Mutating a nanobody against dihydroneopterin aldolase

The target is 7,8-dihydroneopterin aldolase from an unclassified member of the Flavobacteriales.

Target sequence, possibly a single domain: MGKIIVRDITTYAYHGCLPSEKKIGGIYKTTLWIQGDFSESEIEDDLNKTIDYEEVSEIVVSEMNKSSDLIENVGRRIIEKMMVNFPNIKKLKVKVVKIKPPINADVPQVEYIIKKKR

Starting nanobody, numbered sequentially and not by an antibody scheme: DVQLVESGGGLVNPGGSLRLSCAASGRLFKYSAMGWFRQAPGKEREFVVAIGSNGNTHDAVSLEGRFTISRDNAKNTVYLQINSLRPEDTAVYYCASPEILGPPATPEEELYAYWGQGTLVTVSS

Predicted starting complex, target first:
Amino acid sequence: MGKIIVRDITTYAYHGCLPSEKKIGGIYKTTLWIQGDFSESEIEDDLNKTIDYEEVSEIVVSEMNKSSDLIENVGRRIIEKMMVNFPNIKKLKVKVVKIKPPINADVPQVEYIIKKKR
Amino acid sequence: DVQLVESGGGLVNPGGSLRLSCAASGRLFKYSAMGWFRQAPGKEREFVVAIGSNGNTHDAVSLEGRFTISRDNAKNTVYLQINSLRPEDTAVYYCASPEILGPPATPEEELYAYWGQGTLVTVSS
């Protein structure tokens, strides 16, 4: 069983509970760890037997374009959409990183990690 | 990579109008910001107008609203409508896009990573 990692899909998005977060937005990074049986694509060199990275990026960007109060909500939307769109995924981990959250503390980023298996 | 191709340039009379098109590659176009810049002979490239992924626009104040940007996400195309053309509008017009997806319209040229080859607009004097 192989693993594909799509690292640091970087988007500008408008998540958060604060009005400033919804109006001004910020930078978010999403990483996916995708595990499944890719043996056919390894042998046949066939895109239809593996994960199309452009499709993965589109799912992430599409869900990030939908404002949420919590990064947990957007993380869940991403992992659920991935599991529906790619039936050959056996295990999936998604990390959503919010860069420079607007809190009164020196916190450079907040991360949410969610996992799902079939 | 994103590829951008401008079209619609040409020779026009003062006071006329022209519509430029910018065809973009890729299925992530609707999440991109797009901008128009121009470079007149012997001058530095300058910002004209931009549109964000959310549809917000940002215009260069000096152009007095004569330049209107719009987008058609179904056709992967951005348009620049130029009205009340003046001889000083003679320039090569470029469309451009930042690398990051999702941002609002921005006038900051250094944030634009992908550039078309440009289309020439000549306004007769």
């Amino acid at each position: 069983m192989g693993k594909i990692i799509v690292r640091d899909i970087t988007t500008y998005a408008y998540h958060g509970c604060l009005p400033s977060e919804k109006k001004i937005g910020g930078i978010y990074k999403t990483t996916l760890w995708i595990q499944g049986d890719f043996s056919e694509s390894e042998i046949e060199d066939d895109l239809n037997k593996t994960i199309d990275y452009e499709e993965v990026s589109e799912i992430v960007v599409s869900e990030m374009n939908k404002s949420s109060d919590l990064i947990e909500n957007v993380g869940r939307r991403i992992i659920e959409k991935m599991m529906v769109n790619f039936p050959n995924i056996k295990k999936l981990k998604v990390k959503v990183v919010k860069i420079k959250p607007p809190i009164n503390a020196d916190v450079p980023q907040v991360e949410y990690i969610i996992k799902k298996k079939r | 990579d994103v590829q951008l191709v401008e079209s619609g340039g040409g020779l026009v009379n003062p006071g006329g109008s022209l519509r430029l098109s910018c065809a973009a590659s890729g299925r992530l176009f609707k999440y991109s910001a797009m901008g128009w810049f121009r470079q007149a002979p012997g001058k530095e490239r300058e910002f004209v107008v931009a549109i964000g992924s959310n549809g917000n626009t940002h215009d260069a104040v000096s152009l007095e609203g004569r330049f209107t940007i719009s987008r058609d996400n179904a056709k992967n195309t951005v348009y620049l409508q130029i009205n009340s053309l003046r001889p000083e509008d003679t320039a090569v017009y470029y469309c451009a896009s930042p690398e990051i997806l999702g941002p609002p319209a921005t006038p900051e040229e250094e944030l634009y990573a992908y550039w078309g080859q440009g289309t020439l607009v000549t306004v007769s004097s």

Every structure and binding outcome here is a computed prediction, and none has been measured.

1. Can you tell me whether Y31Q improves or worsens binding to the target? Prediction: it worsens it greatly. In the starting design, Y31 of the nanobody's CDR1 lies against V61, S62 and N65 on a target helix. With glutamine there, the complex can no longer be modelled reliably. A flexible, polar side chain is probably a poor substitute for a broad ring over the greasy V61. The starting design remains the running best.

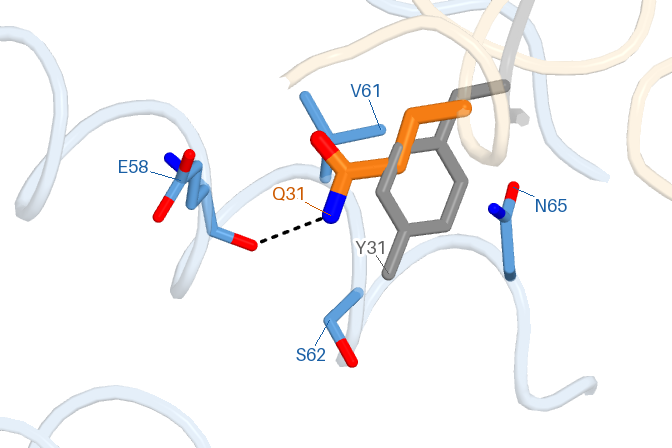
Y31Q beside target E58, V61, S62 and N65, with the old side chain gray, the new one orange and the target's residues blue. In every panel, a dashed line is a polar contact in that particular model; the text counts only contacts that most of the models share.

2. Does L101P with G102E bring about stronger binding than that of the running best? Prediction: no, binding weakens sharply. In CDR3, L101 rests on target V61 and forms a backbone hydrogen bond with target Y12, while G102 only grazes target Y12 and Y14. The mutant has no dependable placement. Proline lacks the amide hydrogen used in backbone pairing, and glutamate adds charge near a hydrophobic patch, so either could be responsible. Neither is kept.

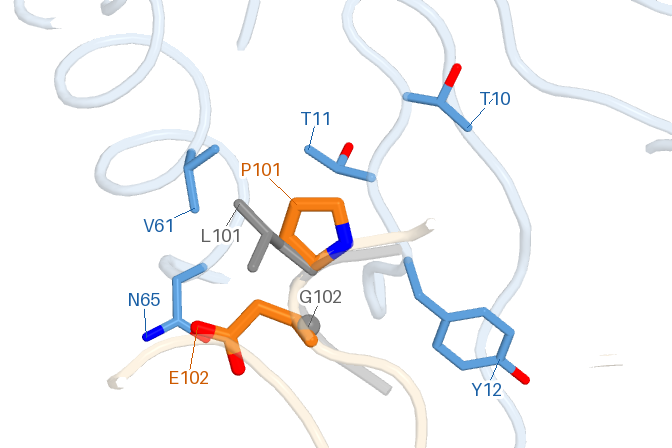
L101P and G102E with target T10, T11, Y12, V61 and N65.

3. True or false: compared with the running best, P104I changes binding to the target very little. Prediction: false; binding deteriorates severely. P104 in CDR3 sits against target Y12, and with isoleucine the nanobody's position becomes uncertain. Both residues are hydrophobic, which suggests that proline's compact ring or its restraint on the loop is what matters. P104 stays.

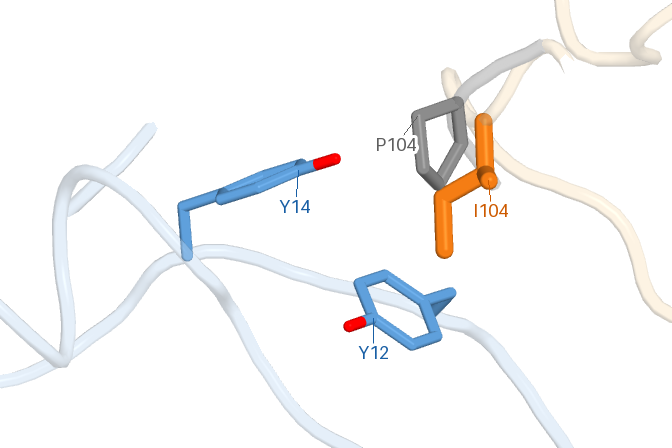
P104I near target Y12 and Y14, with the mutant laid onto the earlier design's pose.

4. How does binding fare with Y31W and L101A together? Prediction: it is impaired. The original side chains both touch target V61, and the mutant yields no trustworthy arrangement to compare with them. Tryptophan may be too bulky against the helix, or alanine too short to cover the valine, but the effects cannot be separated. Both mutations are dropped.

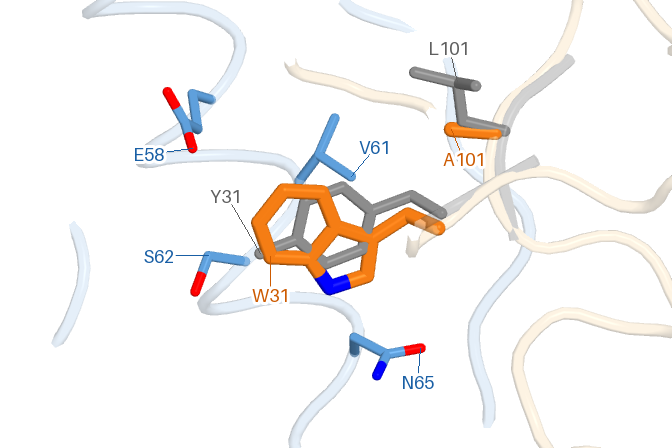
Y31W and L101A with target E58, V61, S62 and N65.

5. Is binding to the target preserved in the mutant carrying N54K and L101I? Prediction: yes, essentially preserved. In CDR2, N54 only brushes target Y14, whereas lysine lies along it and hydrogen-bonds to target N65. I101 keeps leucine's backbone bond to target Y12 and its contact with V61, as suits a similar hydrophobic residue. The nanobody's L28 also reaches V61. The added contacts bring no clear gain, and the running best is unchanged.

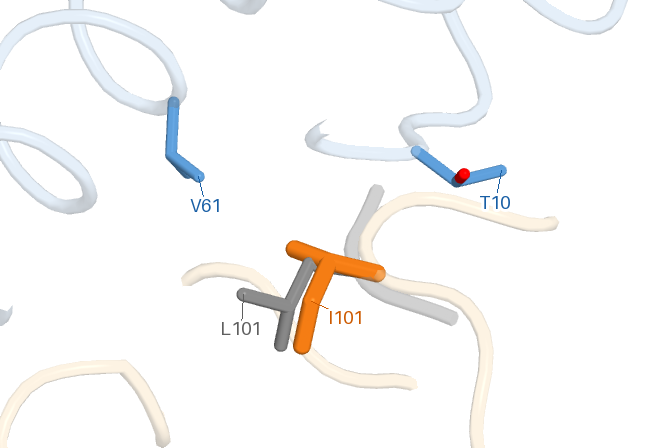
The L101I mutation with target T10 and V61.

6. What is the consequence of L101Y with P103I for target engagement? Prediction: probably stronger engagement. Y101 retains the backbone bond to target Y12 and the contact with V61, while I103 takes proline's place against Y12. In CDR1, L28 gains target V61, but R27 loses its contact with target E54 and its salt bridge to target E58. The larger ring at 101 may fill the space between the target's strand and helix better, although this pair alone cannot assign the credit. The mutant becomes the running best.

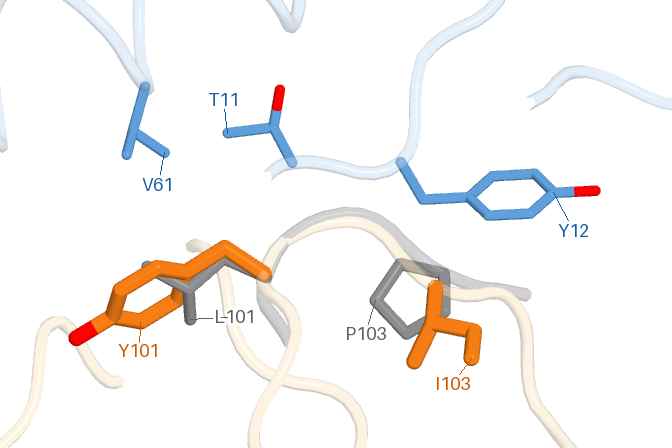
L101Y and P103I with target T11, Y12 and V61.

7. Does Y31K improve or worsen binding to the target? Prediction: it worsens it. Lysine still touches target V61 but gives up tyrosine's contacts with S62 and N65, and a new contact between the nanobody's Y101 and target T11 does not compensate. As with glutamine, a slender chain seems unable to cover the helix as the ring does, even with a positive charge near target E58. Y31 is retained.

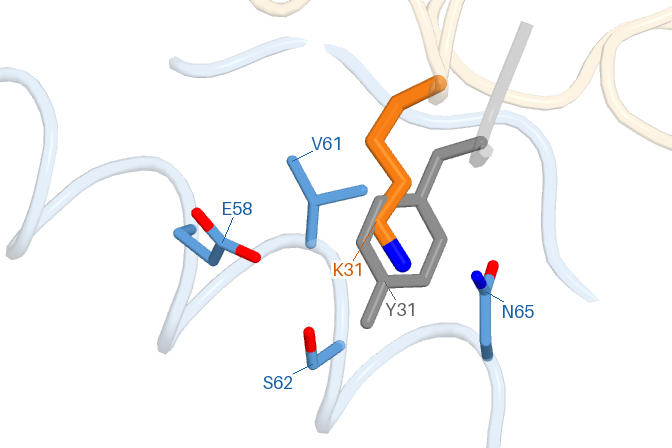
Y31K with target E58, V61, S62 and N65.

8. Do L28P and Y31L bring about stronger binding than that of the running best? Prediction: no, binding becomes much weaker. L28 lies on target S57, E58 and V61, and Y31 continues along the same helix. With both replaced, no convincing binding arrangement emerges. Proline could distort CDR1, and leucine lacks tyrosine's flat ring and hydroxyl. The loss fits the other replacements of Y31 but cannot be pinned on either mutation, and both are discarded.

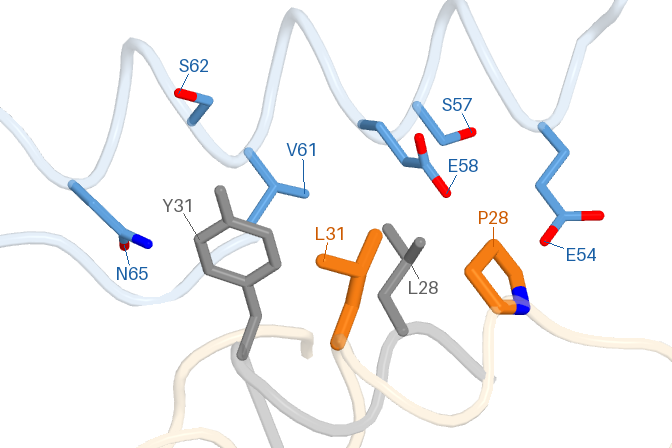
L28P and Y31L with target E54, S57, E58, V61, S62 and N65.

9. True or false: compared with the running best, G102R changes binding to the target very little. Prediction: true. Where glycine skims target Y12 and Y14, arginine reaches V61 and N65 and hydrogen-bonds to the latter. The nanobody's Y31 gains a hydrogen bond to target E58 but leaves S62, Y101 gains target I9, and L28 loses target E58 and V61. Position 102 appears to have room for a long side chain, but the gains and losses may cancel. The mutation is not kept.

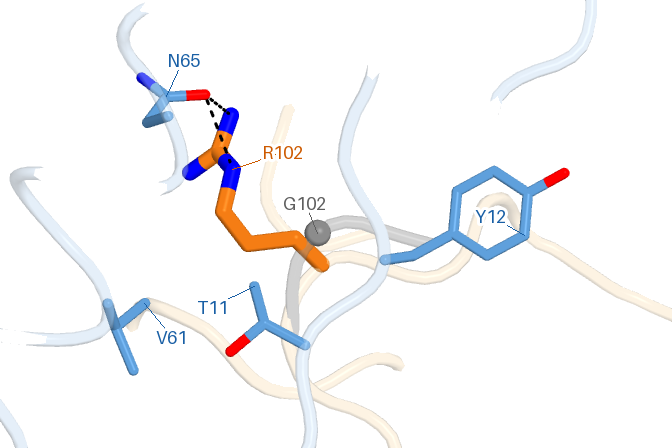
G102R with target T11, Y12, V61 and N65.

10. How would you characterise the binding outcome of L28W with G102L? Prediction: about unchanged. W28 keeps leucine's contacts with target S57 and E58 but misses V61. L102 reaches target V61 and N65, beyond the range of glycine. Meanwhile the nanobody's Y101 gains target T11, and Y31 loses target S62. Both mutations could be neutral, or one could mask a benefit from the other. The running best stands.

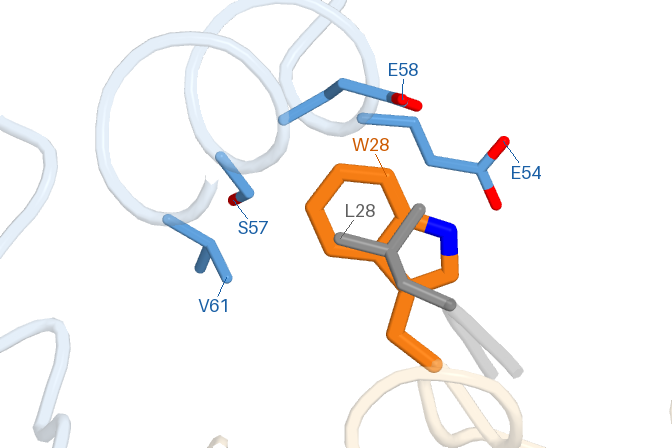
The L28W mutation with target E54, S57, E58 and V61.

11. Is binding to the target preserved in the E99D mutant? Prediction: preserved and improved. E99 in CDR3 has no consistent target contact, and the shorter aspartate only just reaches target T10. In CDR1, R27 regains target E54 and the salt bridge to target E58 and adds E55, while L28 loses target V61. With the charge unchanged and so little direct contact, the benefit is probably indirect, perhaps through how the loops settle. E99D joins the running best.

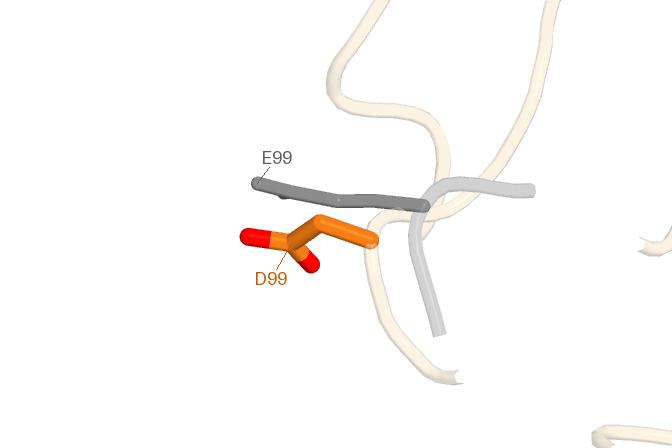
E99D, with no target residue close enough to be drawn.

12. What does G52S mean for target engagement? Prediction: probably no change in engagement. Neither glycine nor serine at this CDR2 position makes lasting contact with the target, so the small added side chain seems tolerated but has nothing to offer the interface. G52 stays.

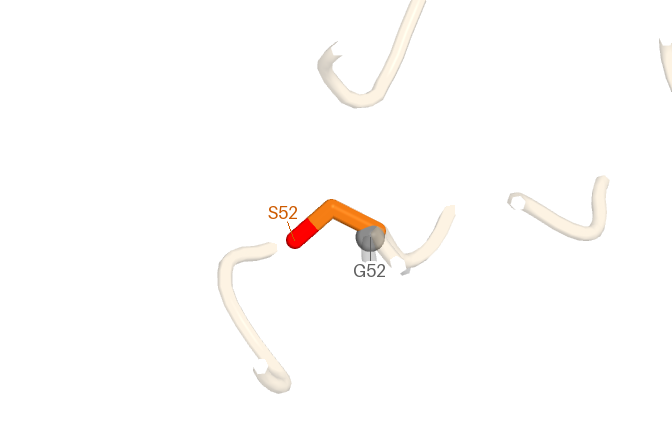
G52S, which has no target residue near enough to show.

13. Can you tell me whether H58N with G102L improves or worsens binding? Prediction: it improves it. The nanobody's position 58, in CDR2, has no stable target contact as either residue. Leucine at 102 replaces glycine's glancing touch on target Y12 with contacts to V61 and N65. The nanobody's Y101 gains target I9, while R27 loses target E55 and Y31 loses target S62. Hydrophobic cover for V61 is a plausible benefit, but G102L was neutral alongside L28W in an earlier background, and an indirect effect of H58N cannot be excluded. Both enter the running best.

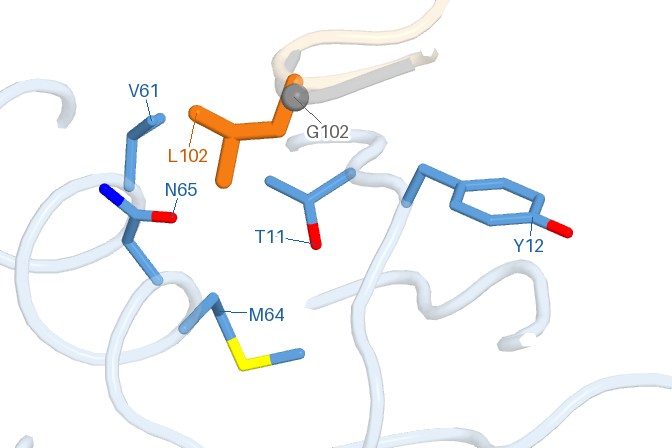
The G102L mutation with target T11, Y12, V61, M64 and N65.

14. Does Y101L bring about stronger binding than that of the running best? Prediction: no, binding weakens. The restored leucine keeps the backbone hydrogen bonds to target T10 and Y12 and still touches T11 and V61, but it falls short of I9. This single mutation isolates the value of tyrosine in the current design, and suggests that its longer reach matters beyond backbone pairing. Y101 is kept.

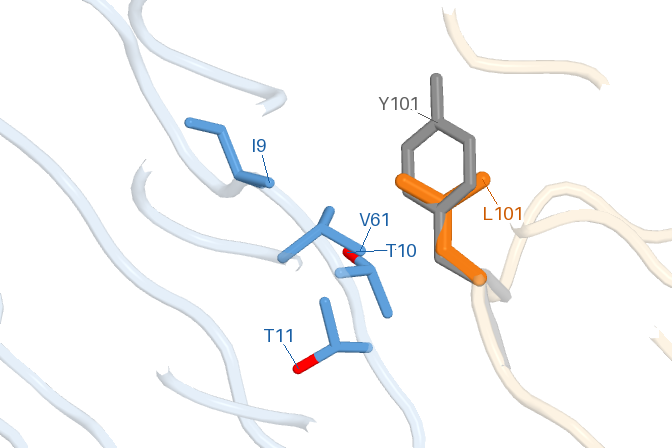
Y101L with target I9, T10, T11 and V61.

15. True or false: compared with the running best, I100H with L102N changes binding very little. Prediction: false; binding deteriorates greatly. I100 in CDR3 spans target T10, T11, Y12 and I27, whereas histidine holds only T10 and I27. Asparagine at 102 stays against target N65 and hydrogen-bonds to the backbone of V61, but loses leucine's hydrophobic contact with it. The nanobody's Y101 loses target I9, while Y31 regains target S62. Making both positions more polar probably costs more than the hydrogen bond returns, though their shares are unknown. Neither mutation is kept.

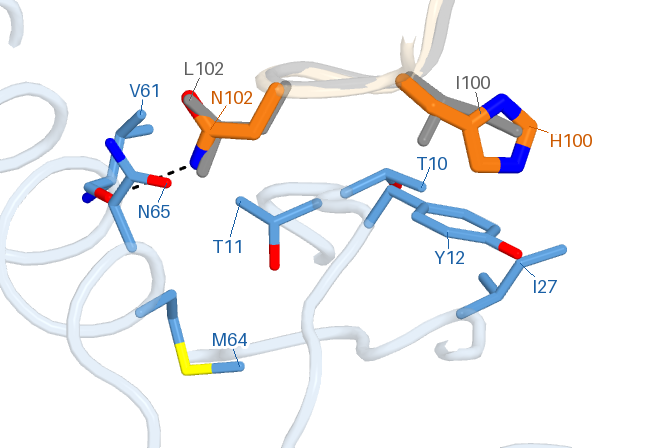
I100H and L102N with target T10, T11, Y12, I27, V61, M64 and N65.

The best design overall is mutant 13, which carries H58N, E99D, L101Y, G102L and P103I. It is predicted to bind far better than the starting nanobody, with a confidently modelled interface.

Final sequence: DVQLVESGGGLVNPGGSLRLSCAASGRLFKYSAMGWFRQAPGKEREFVVAIGSNGNTNDAVSLEGRFTISRDNAKNTVYLQINSLRPEDTAVYYCASPDIYLIPATPEEELYAYWGQGTLVTVSS

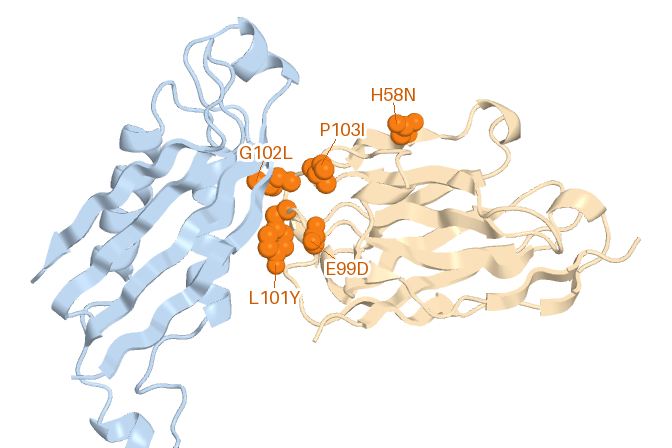
The whole final complex, with the target pale blue, the nanobody pale orange and the side chains that differ from the start as orange spheres.

Against this target, the predictions favor a largely hydrophobic CDR3 that pairs its backbone with the target's strand at T10 and Y12 and covers V61 on the neighbouring helix. That means isoleucine at nanobody position 100 against target T10 to Y12 and I27, and tyrosine at 101 reaching from target I9 to V61. Proline is preferred at 104 against target Y12, a contact shared by the nanobody's I103. Leucine at 102 suits target V61 and N65, although its separate contribution is unproven. Aspartate is preferred to glutamate at 99, despite its minimal contact.

In CDR1 the predictions favor tyrosine at 31, which in the final model lies on target V61 and hydrogen-bonds to target E58. There the nanobody's L28 rests on target E54 and S57, and K30 supplies the salt bridge to E58 that R27 made earlier. The predictions argue against replacing Y31 or P104 or shortening Y101. On the weaker evidence of paired mutations, they also argue against proline at 28 or 101, alanine at 101, glutamate at 102, and histidine at 100 together with asparagine at 102. An extra hydrogen bond does not by itself signal better predicted binding.